# Antibody replacements against a Thermoprotei Clan AA aspartic protease

Target protease sequence: MLRLKIRLVRENRTVETLAIANSGFIGTEPEVMLPIHIAEELTLTHLSVVEYRRRALADGTIISLPTYTNALDVYAVTEDRVVGPIRTTAYVTTSRHVLLNDKLLGKLGIVCLDFGEGIWCFRDELGKKVRYTL

Starting antibody Fv, numbered sequentially along each chain: VH: EVQLVQSGAEVKKPGESLKISCKGSGYTFTSSYIGWVRQMPGKGLEWMGFISPLDSLTNYAPSFQGQVTISADKSISTAYLQWSSLKASDTAMYYCARDKFASDTYPLDSWGQGTLVTVSS VL: DIQMTQSPSSLSASVGDRVTITCRASQSIYYLLAWYQQKPGKAPKLLIYAADTLQSGVPSRFSGSGSGTDFTLTISSLQPEDFATYYCQQTNFNSGTFGQGTKVEIK

A model of the two together, with the target as the first chain:
């Protein structure tokens, strides 16, 4: 399991949390899946107009998720760097997990080296430095 | 091996300034938050706020916003709590504490020994 | 502005007793709740986070439960070292509020 610290920013609200980078979540744009309590902290749940999109879960189940297009900025945060912002579309789920999709990871420059051992680096660190899952 | 060591007890008069410190060791200081907690004599715990030492991201509890300053110097692994003008009602024990992952699910896992601040004329 | 209310404010118990302490939030905090133990003259110690997850090194006689607004700390068989004051805390990123505390005393 590859877990990373991220910073989520919307308007004057900031939340830092741990996110899963290797969930198989893929898309055409930078996307994040948020637990409802994080969406509430970012005041997304106070919006009166909510778009819904269909998404496939890992077990093949198709669900309809509240969606907030380009609604927040995402940063990757480590002990030595803050990388971003990446303007990101949010889905709100009933899970406790924050999930990052492939396009968001690519924009953040995150390279998974070993998902099983949770080893990764930034793109500019290839062949130079490794980092470990949280 | 994780340690948070706070500066010693202080006896002050109303109107004086004060800056107390919390030095972290045994971990990477910039990977975690430092929070501050007040405990008035005979009373419970009160959350004051936190700082991310990496880039000085701060949050204050509403009742402490504008009343204190939380800061950090990451080059010496130290966080600070500061008053510009002390009041007698600031008499309390002040704890610093670490949030290891800076996560809403991992609260304060390591605590300093406390700094007693006494403000009296 | 989430209020955390603990019950009872104090209790007396004997070694071996099962002790239950409750914490109520003024609005849903989902599972974002921690429990701490504090002995006189000492800093608090984390027992439980995320409502029900036991912190490393904490004895298994401590357990937490609940979600939403109602939460419980249980000590299954009270030991002499468990006489202390217990605090709940809501652990939202942008705010943290402690309950007023529950003092557990020897009977």

All structures and binding effects here are computed, not measured, and may be mistaken.

## Heavy L54R and D55Q

Heavy L54 rests against target D80 and V82, while heavy D55 forms a salt bridge with target R7. What do L54R and D55Q do?

Prediction: A large loss against the starting design, the first incumbent. The mutant has no reliable pose. Removing an acid and adding a base near target R7 probably spoils the charge match.

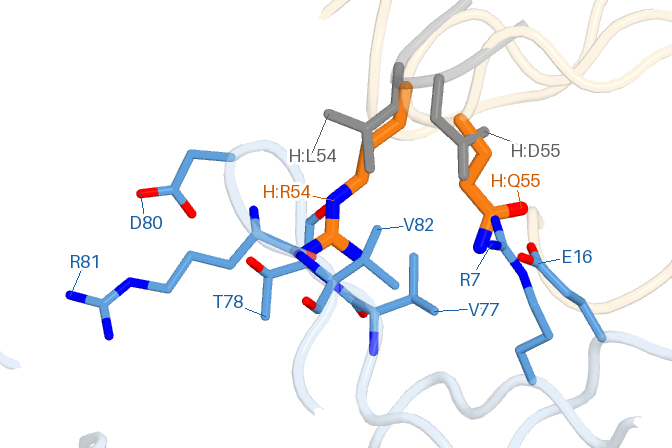
Heavy L54R and D55Q overlaid near target R7, D80 and V82, with old side chains gray, new ones orange and target residues blue. The close-ups each come from a single predicted structure, whose polar contacts are dashed; some don't hold up in repeat predictions, and the text doesn't count them.

## Heavy D55N and light A50S

Heavy D55 pairs with target R7, and light A50 grazes target R96. How do the similarly sized D55N and A50S fare?

Prediction: The pair is predicted to be severely damaging, leaving the pose uncertain. Asparagine keeps aspartate's shape without its charge, which again implicates the salt bridge.

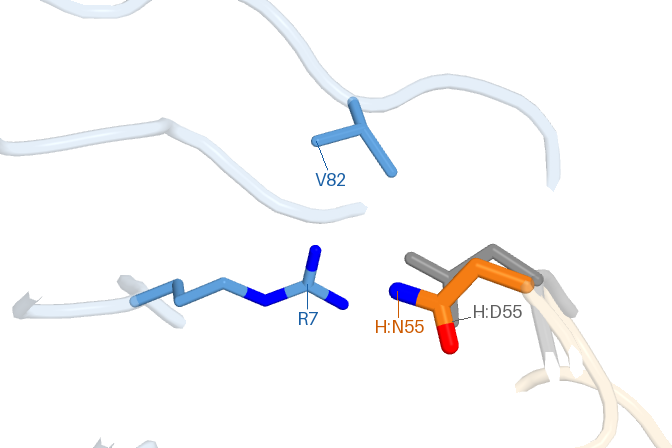
Heavy D55N overlaid near target R7 and V82.

## Heavy D104Q and light Y30K

Heavy D104 hydrogen-bonds to target H37 but lies near the like-charged E41. Light Y30 covers target I36, H37 and E40, hydrogen-bonding to E40. What follows from D104Q and Y30K?

Prediction: A large loss, with no dependable pose. Any relief of repulsion seems insufficient, perhaps because lysine cannot cover the helix as a ring does.

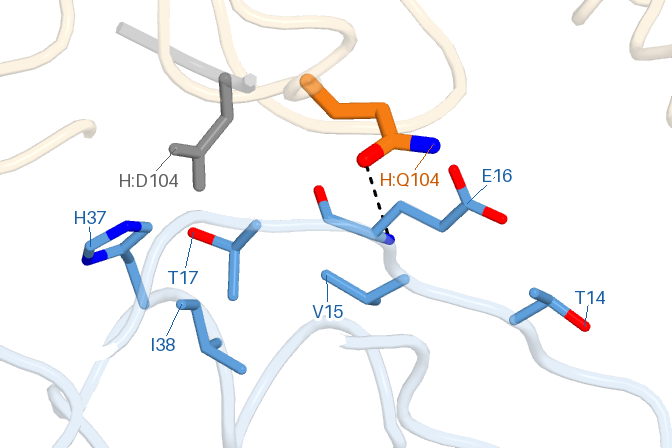
Heavy D104Q with target T14 to T17, H37 and I38.

## Heavy D99W and Y106F

Neither heavy D99 nor heavy Y106, both in CDR-H3, keeps steady contact with the target. Do D99W and Y106F matter?

Prediction: The pair is predicted to be advantageous and becomes the incumbent. Heavy F106 packs against target E16, while heavy W99 makes no steady contact. Heavy D104 no longer crowds target E41, though hydrogen bonds are both gained and lost elsewhere. The loop may settle better, but neither replacement can be credited alone.

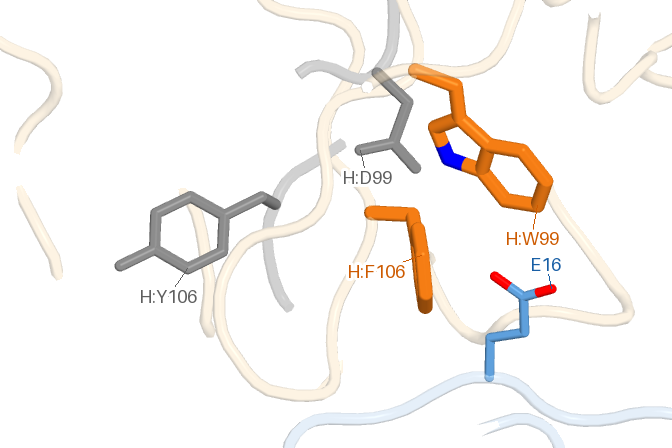
Heavy Y106F and D99W overlaid near target E16.

## Heavy F101I and light F93P

Heavy F101 lies against target K5, T17 and L18, and light F93 against target T14, V15 and E16. What happens with F101I and F93P?

Prediction: A loss. Heavy I101 gives up target T17, and light P93 retains only target V15. Smaller side chains apparently cover less of these strands.

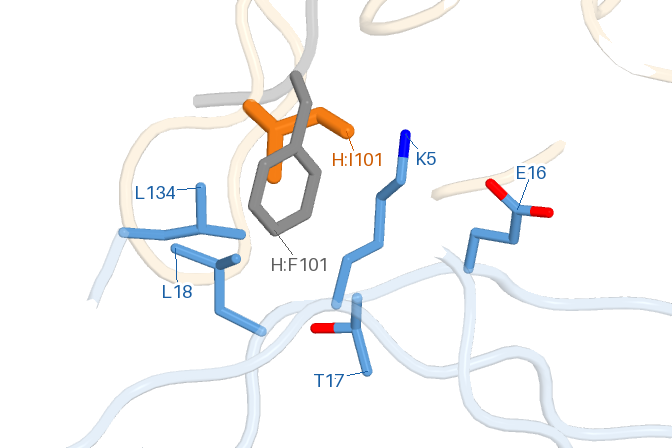
Heavy F101I with target K5, E16, T17, L18 and L134.

## Heavy F106K and light F93K

Heavy F106 and light F93 both touch target E16, and the latter also covers target T14 and V15. How do F106K and F93K compare?

Prediction: They are predicted to be strongly damaging. Both lysines merely brush target acids, suggesting that opposite charge cannot make up for lost ring packing.

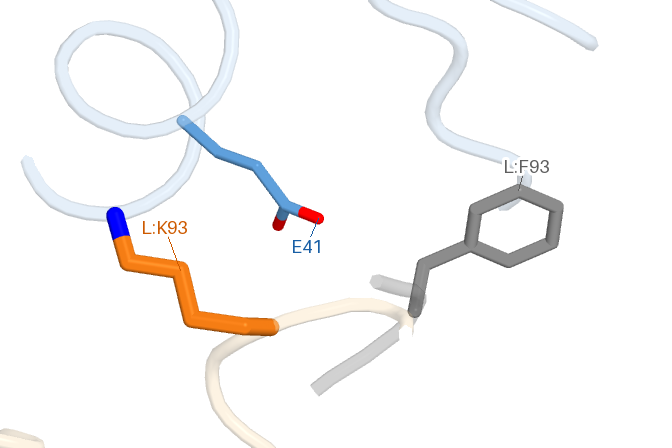
Light F93K overlaid near target E41.

## Heavy F106L and light F93I

The same two rings, beside the target's T14 to E16 stretch, now become aliphatic through heavy F106L and light F93I. What is the effect?

Prediction: A large loss. Heavy L106 hardly reaches target E16, and light I93 holds only target V15. Flat aromatic shape probably matters beyond hydrophobicity.

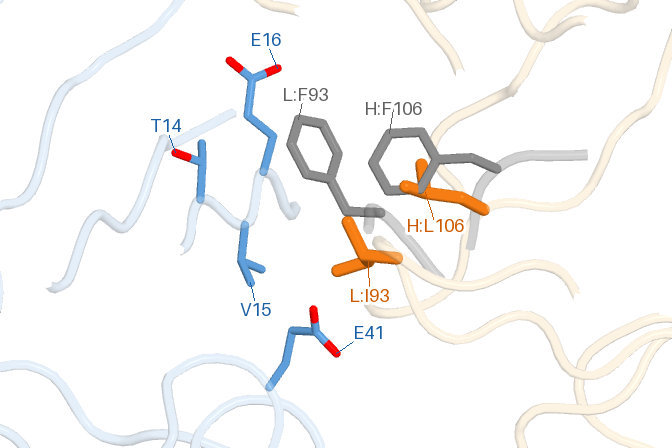
Light F93I and heavy F106L with target T14, V15, E16 and E41.

## Heavy S103D and light N94G

Heavy S103 shares a backbone hydrogen bond with target L18, and light N94 bonds to the backbone of target T14. Where do S103D and N94G lead?

Prediction: To a loss. Neither new residue keeps steady contact, and heavy D104 loses its bond to target H37. Glycine has no side chain to bond with, and aspartate may shift the heavy loop.

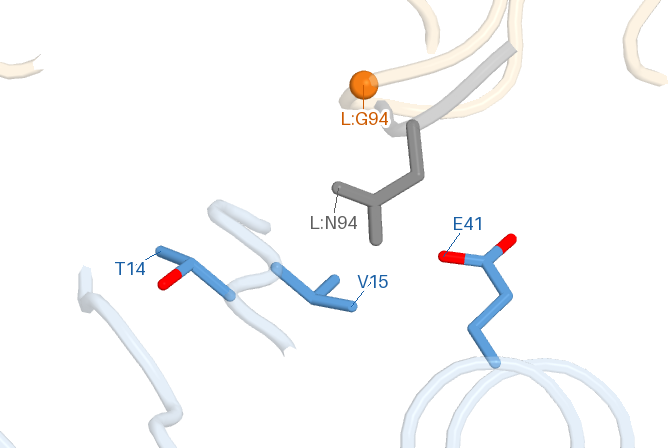
Light N94G with target T14, V15 and E41.

## Heavy L54F and D104S

Heavy L54 sits against target E79, D80 and V82, and heavy D104 bonds to target H37. What do L54F and D104S change?

Prediction: The mutant is predicted to be highly damaging. Heavy F54 adds target R81, and heavy S104 bonds instead to target R96's backbone. However, heavy T28 and T30 release target E79, so the larger ring may displace neighbouring contacts.

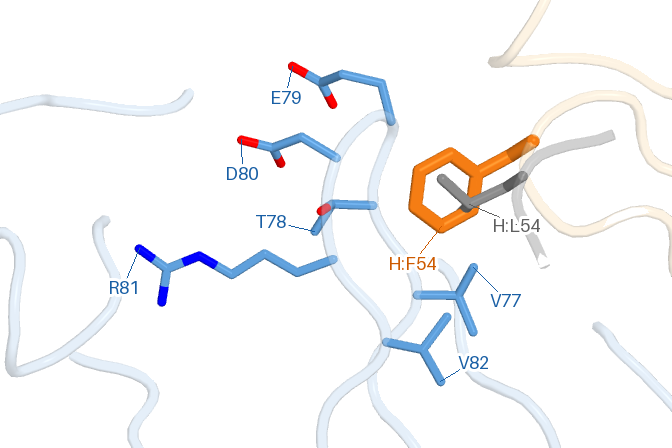
Heavy L54F with target V77 to V82.

## Heavy D55N and F106Y

Heavy D55 pairs with target R7 and touches V82, while heavy F106 meets target E16. How does the incumbent respond to D55N and F106Y?

Prediction: With a large loss and no trustworthy pose. The starting design has a pose with heavy Y106, so the missing salt bridge is the likelier cause.

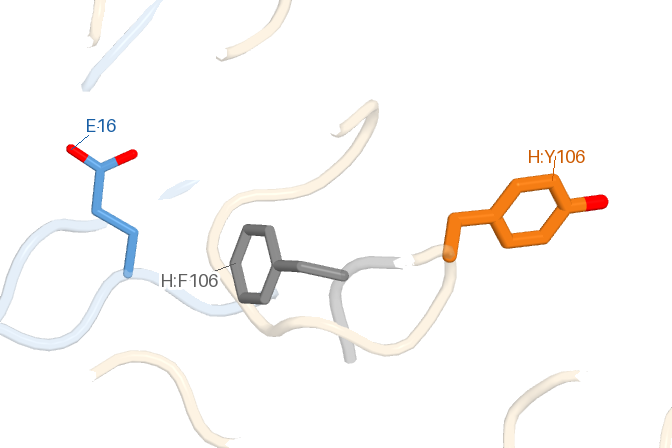
Heavy F106Y overlaid near target E16.

## Heavy D55Y and light N94R

Heavy D55 engages target R7 and V82, and light N94 the backbone of target T14. What comes of the larger side chains in D55Y and N94R?

Prediction: Another large loss, without a settled pose. Tyrosine cannot form the salt bridge, and arginine may be too long to preserve the backbone bond.

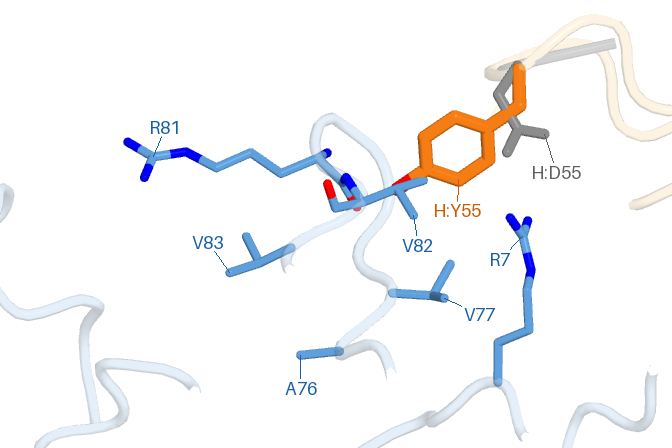
Heavy D55Y overlaid near target R7, V77 and V82.

## Heavy P107D and light T91N

Heavy P107 and light T91 lie in the third CDRs, neither steadily touching the target. What do P107D and T91N do?

Prediction: A gain, making this mutant the incumbent. Neither new residue makes steady contact. Heavy S31 and light Y31 regain hydrogen bonds to target K5 and H37 respectively, heavy D104 moves from target H37 to R96, and heavy L54 loses some packing. The contacts offer no clear explanation, though the loops may be better supported.

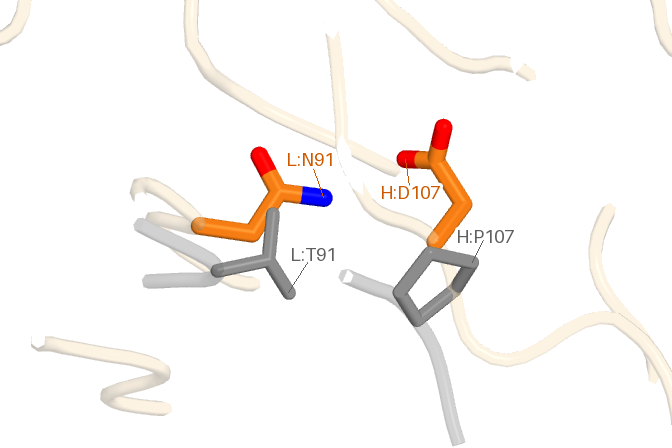
Heavy P107D and light T91N, with no target residue near enough to draw.

## Light Y30R and Y31K

Light Y30 covers target I36, H37 and E40, while light Y31 bonds to target H37 and touches R96. How do Y30R and Y31K perform?

Prediction: They are predicted to be very damaging. Light R30 keeps only target H37, and light K31 has no steady contact. As with Y30K, a flexible cation seems a poor substitute for tyrosine's broad face.

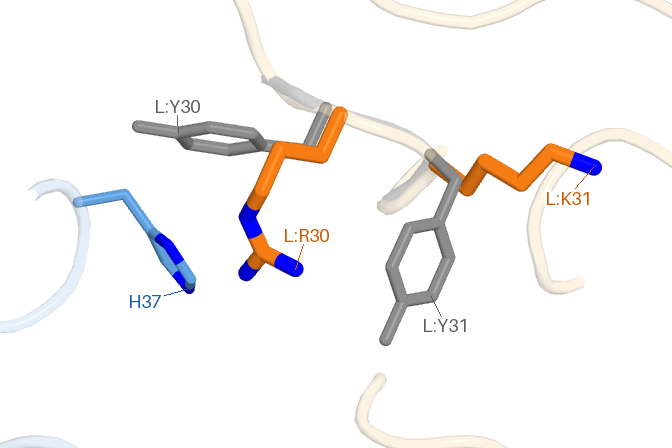
Light Y30R and Y31K overlaid near target H37.

## Heavy L57Y and S103A

Heavy L57 skims target R7, T14 and E16, and heavy S103 skims target L18. What results from L57Y and S103A?

Prediction: A large loss. Heavy Y57 packs against target R7 and T14 and hydrogen-bonds to T14, while heavy A103 makes no steady contact. These contacts do not explain so large a drop.

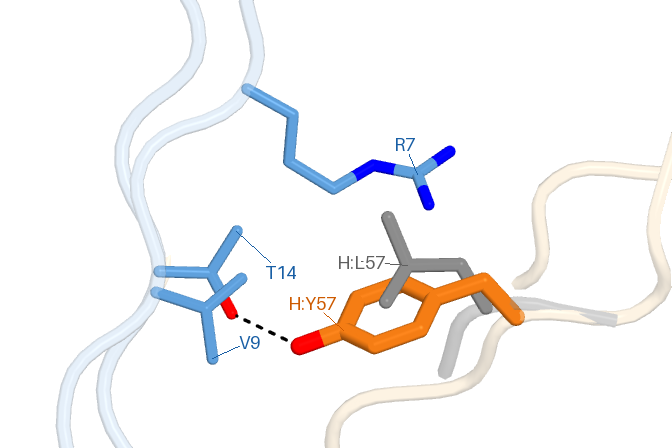
Heavy L57Y overlaid near target R7, V9 and T14.

## Heavy Y33D and F101M

Heavy Y33 packs against and hydrogen-bonds to target E16, and heavy F101 spans target K5, T17 and L18. What is expected of Y33D and F101M?

Prediction: The pair is predicted to be severely damaging, with no reliable pose. Aspartate likely repels target E16, and methionine removes another flat packing surface.

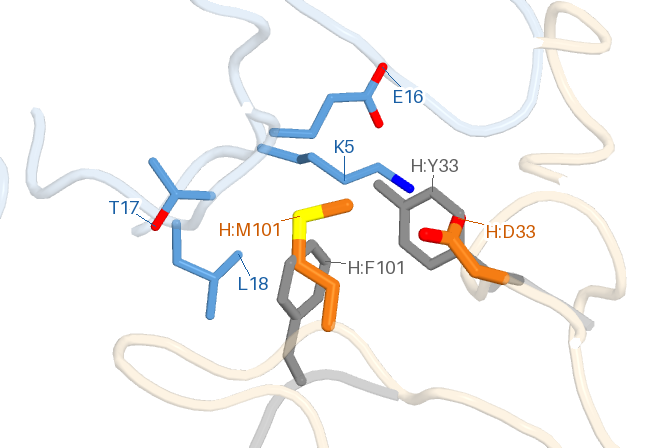
Heavy F101M and Y33D overlaid near target K5, E16, T17 and L18.

## Heavy S32Y and L57E

Heavy S32 only grazes target K5, as heavy L57 does target R7, T14 and E16. How do S32Y and L57E fare?

Prediction: A large loss, with the pose in doubt. Tyrosine may crowd its loop, or glutamate may sit badly near target E16.

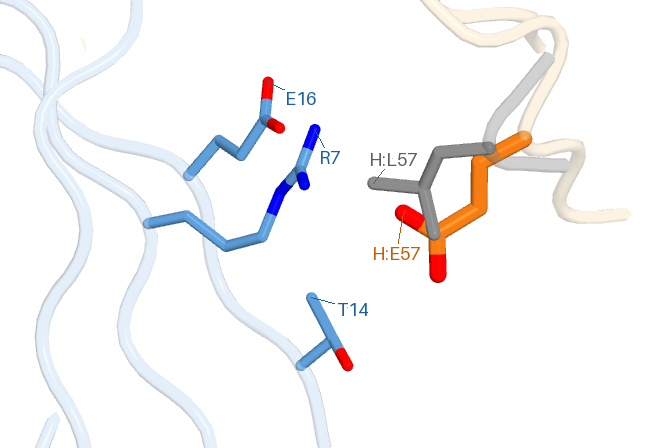
Heavy L57E with target R7, T14 and E16.

## Heavy S31Y and light L32Q

Heavy S31 bonds through its backbone to target K5, and light L32 leans on target H37. What do S31Y and L32Q bring?

Prediction: They are predicted to be tolerated, about level with the incumbent, which stays. Both contacts survive, and heavy Y31 adds packing on target T78, E79 and L134 and a bond to E79. Lost packing by heavy D104 and F106 may offset this.

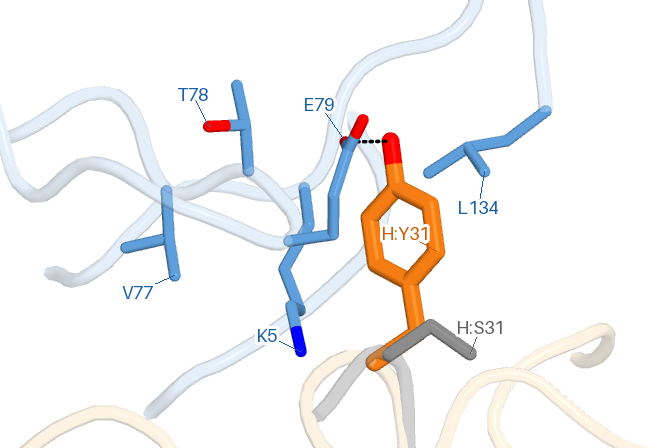
Heavy S31Y with target K5, V77, T78, E79 and L134.

## What the target wants

The best design carries heavy D99W, Y106F and P107D with light T91N, a large predicted gain over the start: VH: EVQLVQSGAEVKKPGESLKISCKGSGYTFTSSYIGWVRQMPGKGLEWMGFISPLDSLTNYAPSFQGQVTISADKSISTAYLQWSSLKASDTAMYYCARWKFASDTFDLDSWGQGTLVTVSS VL: DIQMTQSPSSLSASVGDRVTITCRASQSIYYLLAWYQQKPGKAPKLLIYAADTLQSGVPSRFSGSGSGTDFTLTISSLQPEDFATYYCQQNNFNSGTFGQGTKVEIK

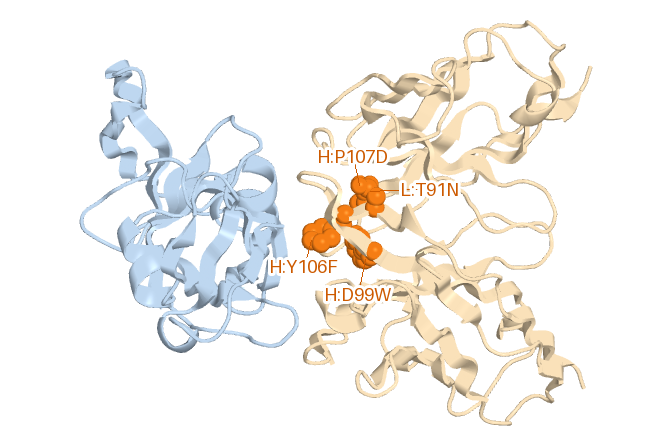
The final complex, with target pale blue, binder pale orange and changed side chains as orange spheres.

Every mutant changes two positions, so individual preferences are inferred. The predictions favor aspartate at heavy 55, facing target R7. They favor aromatic rings along the target's strands: heavy F101 on K5, T17 and L18, heavy Y33 and F106 on E16, and light F93 on T14 to E16. Light Y30 and Y31 supply packing and hydrogen bonds around the target's H37 helix, while light N94 offers a compact amide to target T14 and E41.

The predictions also favor keeping heavy L54, L57, S103 and D104, and retaining heavy W99 and D107 and light N91, which may shape the loops without steadily touching the target. They argue against neutralizing heavy D55, trading rings for aliphatic or basic side chains even beside target acids, and adding bulk merely to make more contacts.